# Reshaping a minibinder on a response regulator receiver domain

The surface our binder covered was mostly one helix and its neighboring loops, a patch of exposed hydrophobic side chains edged with polar and charged ones. It belonged to a Sphingobacterium response regulator receiver domain-containing protein.

The target sequence: MKLAKRVRMVFADDSDIHHFYLSNLLPAFPNLELVHMAKDGKGLLSFLEQQADVPDVGIIDLHMPVLDGLSTTRELLQRYPRIRIYGFTSSSDAREKEMMLQAGMCKIYAKNELRELLAEIAACNG

The starting minibinder, 75 residues long: MSREERFVRDLIELFRHEFGVDISEEIARRGYRRYKAYLKSKPKSREYRKRAMVKMMREVLEEAEKERARRRRSQ

A model of the two together, with the target as the first chain:
């Protein structure tokens, strides 16, 4: 049996509840490595500027303080064109979601779909 | 929407989705305030914040169970 490829990911969301929820789910996905949890897009970008290795995946809340999800996604893809970005939102605004997909997000998940999002990432060797 | 209001909404949704338990806004607000109090004057290591969150969630669950028991007696 081949081991699943290790996937390094970052997470940006301003909610302590969501940070806790992610940390609780991760043991179920042993090939996923959470490199960093940021509270906003600026904090995430500052962290990545200090890193030699770019993560494989970013999970980005659409609505964050300081630098929002759309701006964060655009900046990430400009600097790190191979990163895969997934949206994580409670928004039901279809136009907003379309803008995020057009900006380059792979897919957008609802806040109550974090387990499904992690399963998708764990199964994809990107 | 304030930071408290977002925390309360997120907590209620987490309890409903992951634990199958409905908690009231009032119980969730008490949880928020306890959590903030636990963090107030201590070093905020990741492990400390996790323990504070777990403690708050246990207290919220206990309050929710007491509320449900009261409703059963009144019906």
């Amino acid at each position: 049996m081949k081991l699943a490829k290790r996937v390094r990911m970052v997470f940006a969301d301003d909610s302590d509840i969501h940070h806790f929820y992610l940390s609780n789910l991760l043991p179920a996905f042993p090939n996923l490595e959470l490199v960093h949890m940021a509270k906003d897009g600026k904090g995430l970008l500052s962290f990545l500027e200090q890193q030699a290795d770019v993560p494989d995946v970013g999970i980005i809340d659409l609505h964050m303080p300081v630098l929002d999800g759309l701006s964060t996604t655009r900046e990430l893809l400009q600097r790190y064109p191979r990163i895969r970005i997934y949206g994580f939102t409670s928004s039901s605004d279809a136009r907003e979601k379309e803008m995020m997909l057009q900006a380059g997000m792979c897919k957008i998940y609802a806040k109550n779909e974090l387990r499904e999002l992690l399963a998708e990432i764990a199964a994809c060797n990107g | 929407m304030s930071r408290e209001e977002r925390f309360v909404r997120d907590l209620i949704e987490l309890f409903r989705h992951e634990f199958g338990v409905d908690i009231s806004e009032e119980i969730a607000r008490r949880g928020y305030r306890r959590y903030k109090a636990y963090l107030k004057s201590k070093p905020k290591s990741r492990e400390y914040r996790k323990r504070a969150m777990v403690k708050m969630m246990r207290e919220v669950l206990e309050e929710a169970e007491k509320e449900r028991a009261r409703r059963r007696r009144s019906q």

Every structure and verdict here came from computation, and none was checked by experiment. A script chose the edits, and each mutant was built on and compared with the best design so far, which I'll call the reference.

## 1. D10E, E18D, M53F

In the binder's first helix, D10 hydrogen-bonded to target S15, while E18 hydrogen-bonded to target Y21 and salt-bridged target R115. In its third helix, M53 lay against target D16, I17 and F20.

Honestly, this mutant looked like a big step backward in predicted binding. No reliable pose emerged. Changing the reach of two acids while stiffening a central side chain may have spoiled the fit.

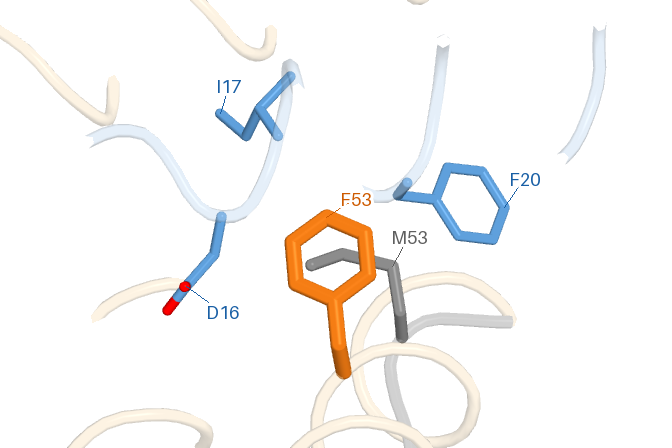
M53F is shown by target D16, I17 and F20, with the old side chain gray, the new one orange and target residues blue. In every panel, a dashed line is a polar contact in that particular model; some don't hold up in repeat predictions, and the text doesn't count them.

## 2. R6Y, H17E

Both sites lay in the binder's first helix, where R6 paired with target D14 and H17 hydrogen-bonded to the backbone of target N112.

The computed verdict was strongly detrimental. Y6 found no lasting partner, and E17 touched target N112 without the hydrogen bond. Losing two polar links probably explained it.

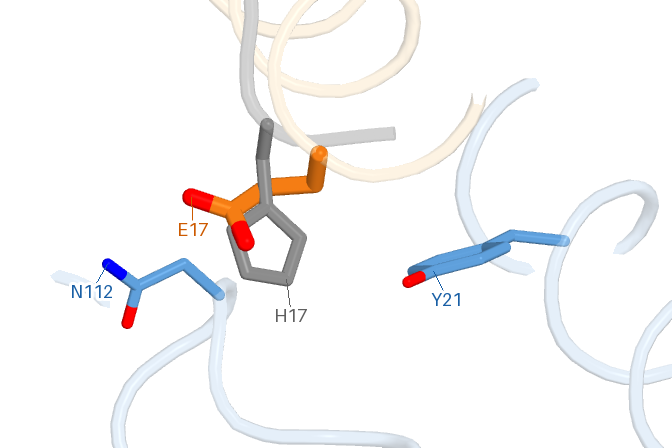
H17E is shown with target Y21 and N112.

## 3. D10S, K50F, M53Y

Binder D10 held target S15, while K50 and M53 both leaned on target F20 from the third helix.

Against the reference, the computed outcome was sharply negative. The binder had no dependable placement, so I could only suspect crowding by the two rings or insufficient reach from serine.

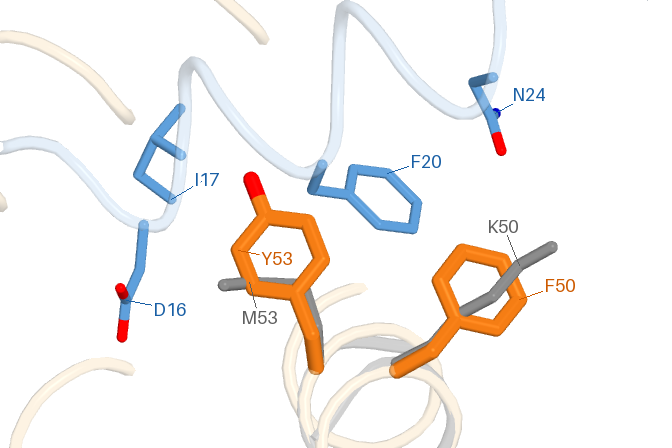
M53Y and K50F are overlaid on the earlier design's pose, near target D16, I17, F20 and N24.

## 4. E18K, Y35E, M53L

Binder E18 paired with target R115, Y35 in the second helix hydrogen-bonded to target D16, and M53 covered target I17 and F20.

Computationally, this mutant bound far less favorably than the reference. Its pose was uncertain, but repulsion was plausible: the edits would put lysine by an arginine and glutamate by an aspartate.

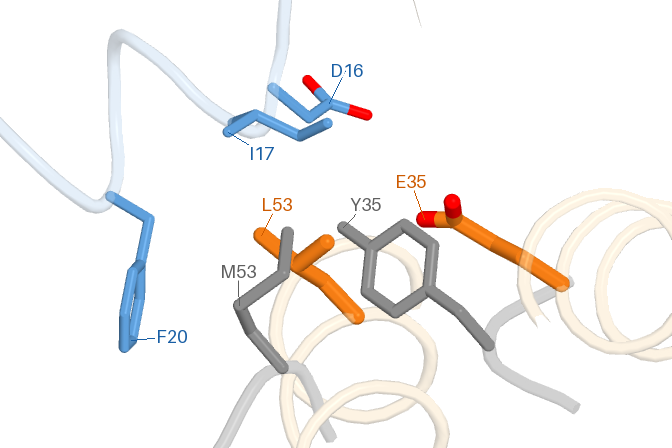
M53L and Y35E are shown with target D16, I17 and F20.

## 5. D10S, L14Q, H17S

Along the binder's first helix, D10 bonded to target S15, L14 rested on target I17 and Y21, and H17 met target N112.

This looked like a major setback in predicted binding. The pose changed, S10 and Q14 lost steady contact, and S17 made a backbone hydrogen bond with target N112. Polar glutamine was probably a poor cover for that hydrophobic patch.

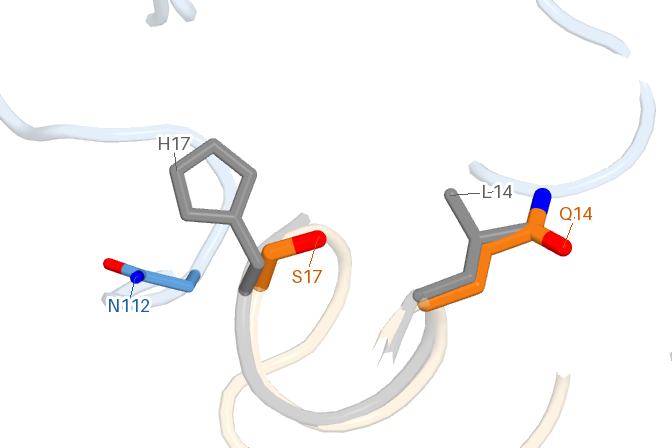
H17S and L14Q are shown with target N112, the old binder overlaid on the new pose.

## 6. F7D, R9K, L11E

Binder F7 and L11 both pressed on target I17, while R9 merely grazed target S90.

The predicted verdict was heavily detrimental. D7 only brushed target S15, K9 had no steady partner, and E11 stayed against target I17. Binder R3 gained a salt bridge to target D14, but D10 lost its bond to target S15. Placing acids around an isoleucine was likely costly.

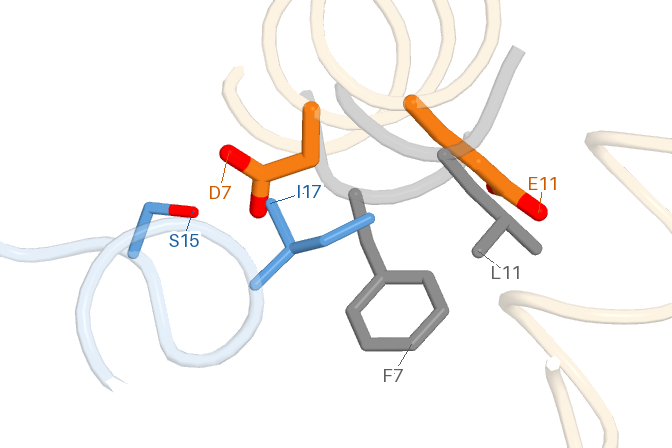
L11E and F7D are shown with target S15 and I17.

## 7. L14W, H17T, M57W

Binder L14 touched target I17 and Y21, H17 bonded to target N112, and third-helix M57 lay on target F20.

Computed binding fell far below the reference. W14 added contact with target F20, but W57 lost it, and T17 touched target N112 without a hydrogen bond. Those losses may have outweighed the gain, or tryptophan may have been too bulky.

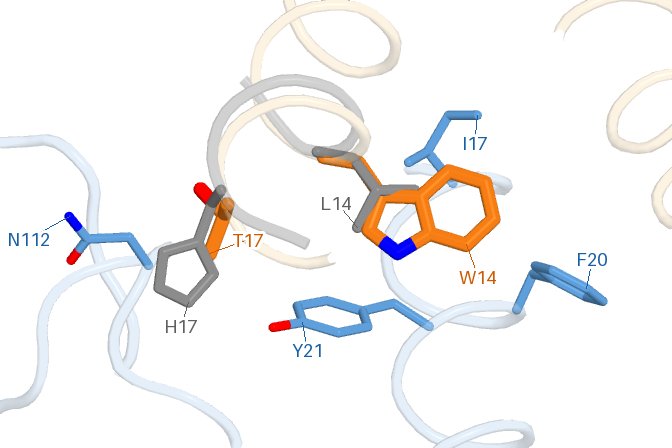
L14W and H17T are shown with target I17, F20, Y21 and N112.

## 8. D10N, K50Y

Binder D10 bonded to target S15 and touched target I17 and H18, while K50 rested on target F20.

In the model, this mutant bound comparably to the reference, and it was not kept. N10 retained the hydrogen bond, suggesting that charge was dispensable there, though it left target H18. Y50 touched target F20 and S23 and hydrogen-bonded to target N24, with no evident net benefit.

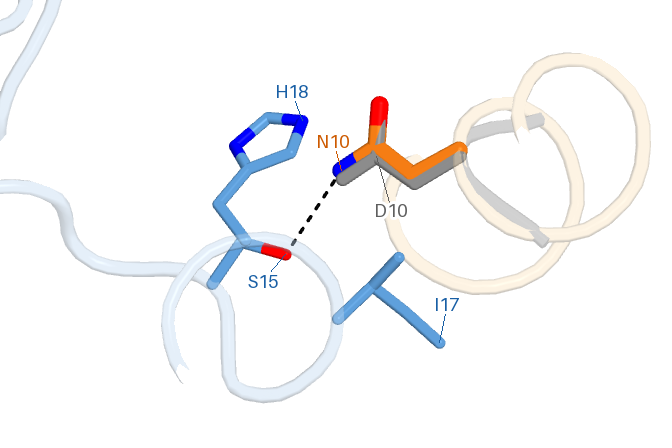
D10N is shown with target S15, I17 and H18.

## 9. L11D, L14I, M57G

All three binder residues made hydrophobic contacts: L11 with target I17, L14 with target I17 and Y21, and M57 with target F20.

Honestly, predicted binding took a long step backward. No trustworthy pose remained. Adding a charge and removing a side chain probably broke up the hydrophobic center.

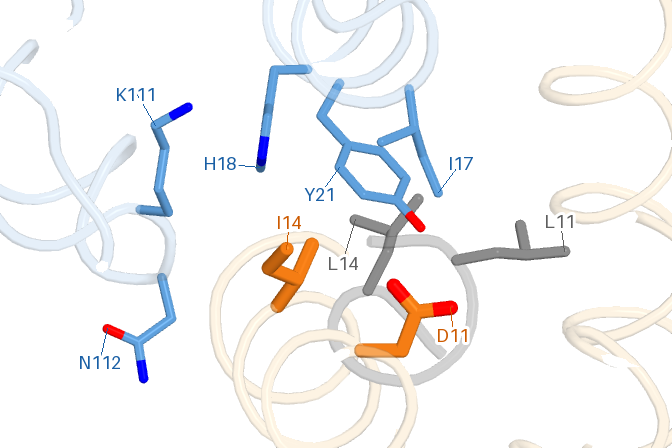
L14I and L11D are shown with target I17, H18, Y21, K111 and N112.

## 10. L14Y, R46F

Binder L14 sat on target I17 and Y21, while R46, in the third helix, had no steady partner.

The computed verdict was beneficial, and this mutant became the reference. Y14 spanned target I17, F20 and Y21, and F46 reached target H19, S23 and M37. Either ring could have helped by burying more surface. W14 had touched the same trio in mutant 7, so those contacts alone guaranteed nothing.

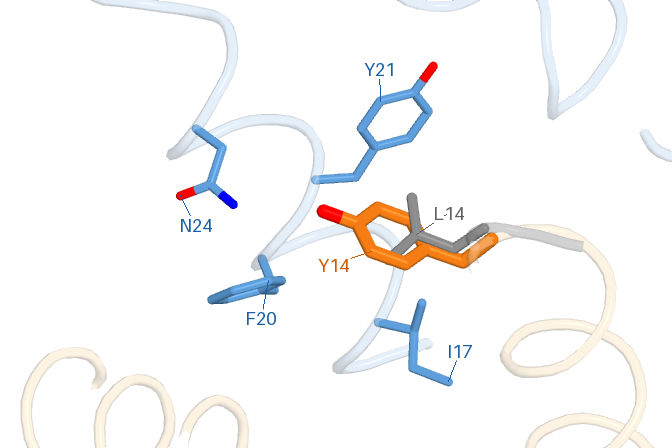
L14Y is shown with target I17, F20, Y21 and N24.

## 11. F7T, R49N, K50M

Binder F7 touched target I17, and K50 touched target F20. In this reference, third-helix R49 salt-bridged target D16, despite lying near the like charge of target K39.

The computed outcome was steeply negative. T7 and M50 kept their partners, but N49 had none, and binder F46 slipped off target H19. The missing salt bridge and the smaller side chain at binder position 7 were likely contributors.

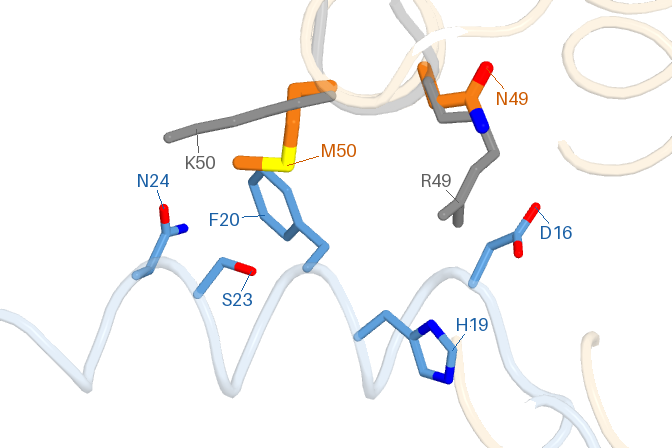
K50M and R49N are shown with target D16, H19, F20, S23 and N24.

## 12. Y14G, F46L, V54L

Binder Y14 covered target I17, F20 and Y21, F46 covered target H19, S23 and M37, and V54 touched target F20.

Computationally, this mutant bound much less favorably. G14 hardly reached target Y21, L46 kept only target M37, and L54 stayed on target F20. Binder M57 gained contact with target Y21, but E18 lost its hydrogen bond there. Removing both rings probably left too little surface buried.

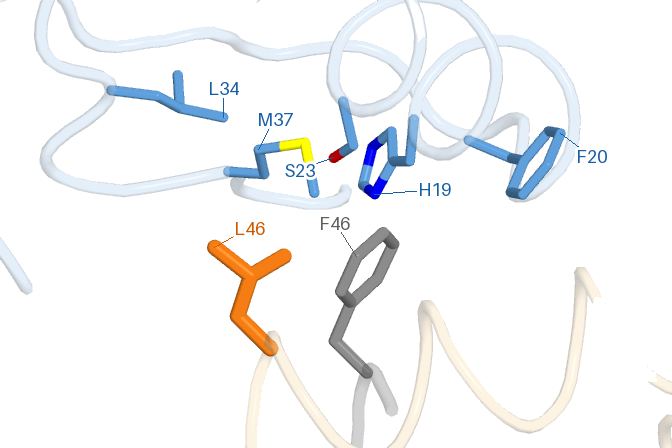
F46L is shown with target H19, F20, S23, L34 and M37.

## 13. F7L, Y35W

Binder F7 lay against target I17, and Y35 hydrogen-bonded to target D16.

The prediction looked like a large step backward. L7 only skimmed the target, W35 touched target D16 without the bond, and binder E18 lost its salt bridge to target R115. Staying hydrophobic or aromatic was apparently not enough without the original shape and hydroxyl.

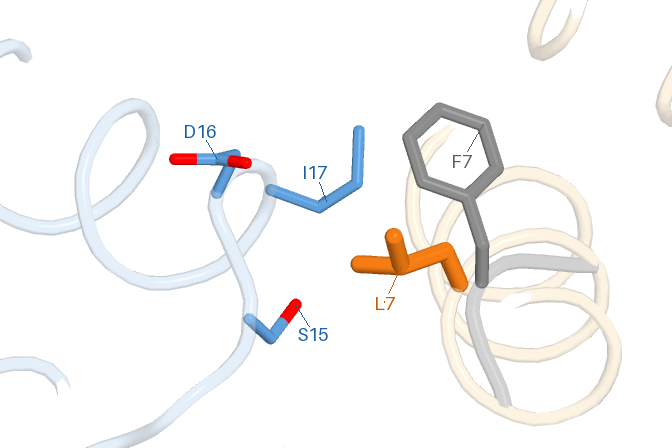
F7L is shown with target S15, D16 and I17.

## 14. F7Y, Y14A

Binder F7 and Y14 shared target I17, with Y14 also covering target F20 and Y21.

The modelled verdict was severely detrimental. Y7 still met target I17, but A14 scarcely did. Binder D10 lost target S15 and I17, and F46 lost target H19. As with glycine, a small residue at binder position 14 may have loosened the wider interface.

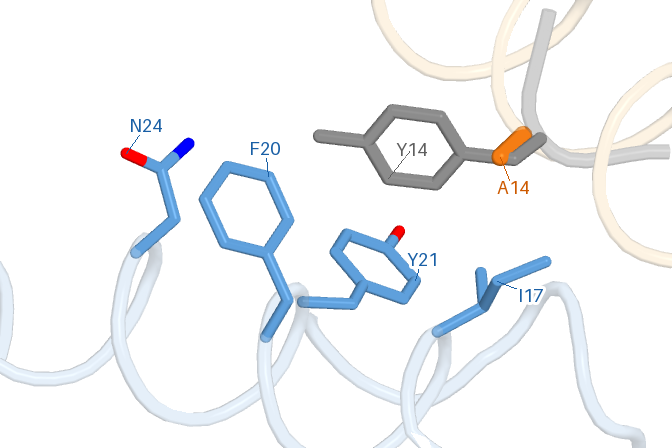
Y14A is shown with target I17, F20, Y21 and N24.

## 15. R6K, H17W, S41G

Binder R6 paired with target D14, H17 hydrogen-bonded to target Y21 and the N112 backbone, and loop residue S41 had no steady contact.

The computed outcome was positive, making this the new reference. K6 kept the salt bridge, G41 stayed clear, and W17 spread over target Y21, K111 and N112. Binder R49 also gained a hydrogen bond to target H19. The broad indole may have repaid histidine's lost bonds as smaller replacements had not, though no mutant isolated it.

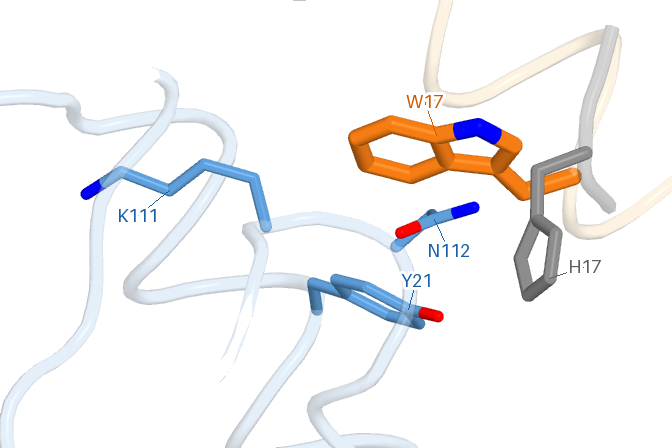
H17W is shown with target Y21, K111 and N112.

## 16. K6R, E18G, V54I

Binder K6 paired with target D14, E18 held target Y21 and R115, and V54 touched target F20.

In the model, this mutant bound less favorably than the reference. R6 added a salt bridge to target D61 and a hydrogen bond to the target H63 backbone, and I54 stayed on target F20. G18 lost its contacts, which, along with glycine's weak helix propensity, probably outweighed those gains.

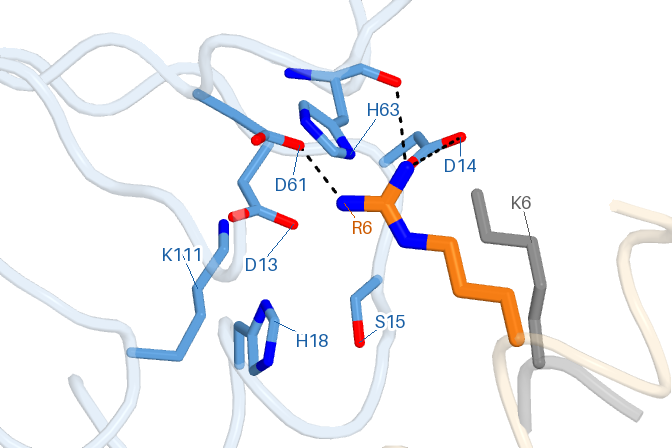
K6R is shown with target D13, D14, S15, H18, D61, H63 and K111.

## 17. E18L, Y35F, R49E

Each binder residue made polar links: E18 to target Y21 and R115, Y35 to target D16, and R49 to target D16 and H19.

Honestly, this looked like a major retreat in predicted binding. L18 and F35 still touched the target but lost their bonds, E49 lost contact, and binder F46 left target H19. A new salt bridge from binder R3 to target D16 apparently could not compensate.

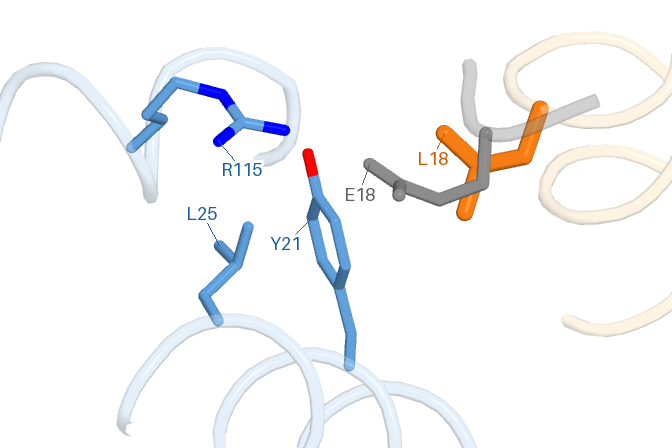
E18L is shown with target Y21, L25 and R115.

## 18. D10N, E18Q, Y35H

Binder D10 bonded to target S15, E18 to target Y21 and R115, and Y35 to target D16.

The computed verdict was strongly detrimental. N10 kept its hydrogen bond but left target I17, Q18 merely rested on target Y21, and H35 hardly reached target D16. Since D10N had been tolerated in mutant 8, I suspected the other two edits.

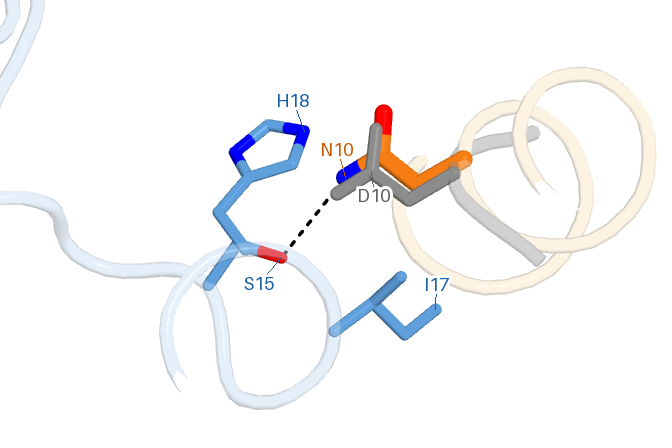
D10N is shown with target S15, I17 and H18.

## What the target wanted

The best design was mutant 15, which carried R6K, L14Y, H17W, S41G and R46F. It had a confidently modelled interface and was predicted to bind better than the start.

Its sequence: MSREEKFVRDLIEYFRWEFGVDISEEIARRGYRRYKAYLKGKPKSFEYRKRAMVKMMREVLEEAEKERARRRRSQ

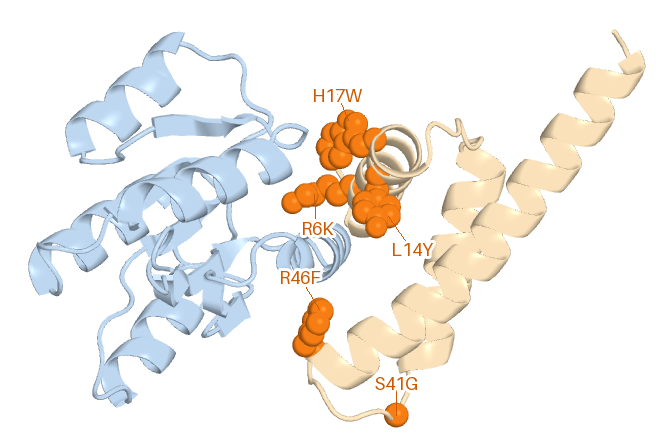
The whole final complex is shown with the target pale blue, the binder pale orange and side chains that differ from the start as orange spheres.

The predictions favored a hydrophobic cover over target I17, F20 and Y21, supplied by binder F7, L11, Y14, M53, V54 and M57. In the final model, binder Y14 also hydrogen-bonded to target N24. At the edges they favored broad rings, with binder F46 over target H19, F20, S23 and M37, and binder W17 over target Y21, K111 and N112.

Around that center, they favored matched polar partners: binder lysine or arginine at 6 for target D14, aspartate or perhaps asparagine at 10 for target S15, glutamate at 18 for target Y21 and R115, and both tyrosine at 35 and arginine at 49 for target D16.

They disfavored acids beside target I17 at binder positions 7 and 11, small residues at 14, and mutants that replaced binder F7, E18, Y35, R49, M53 or M57. Because edits always came in groups, each single-position preference remained an inference.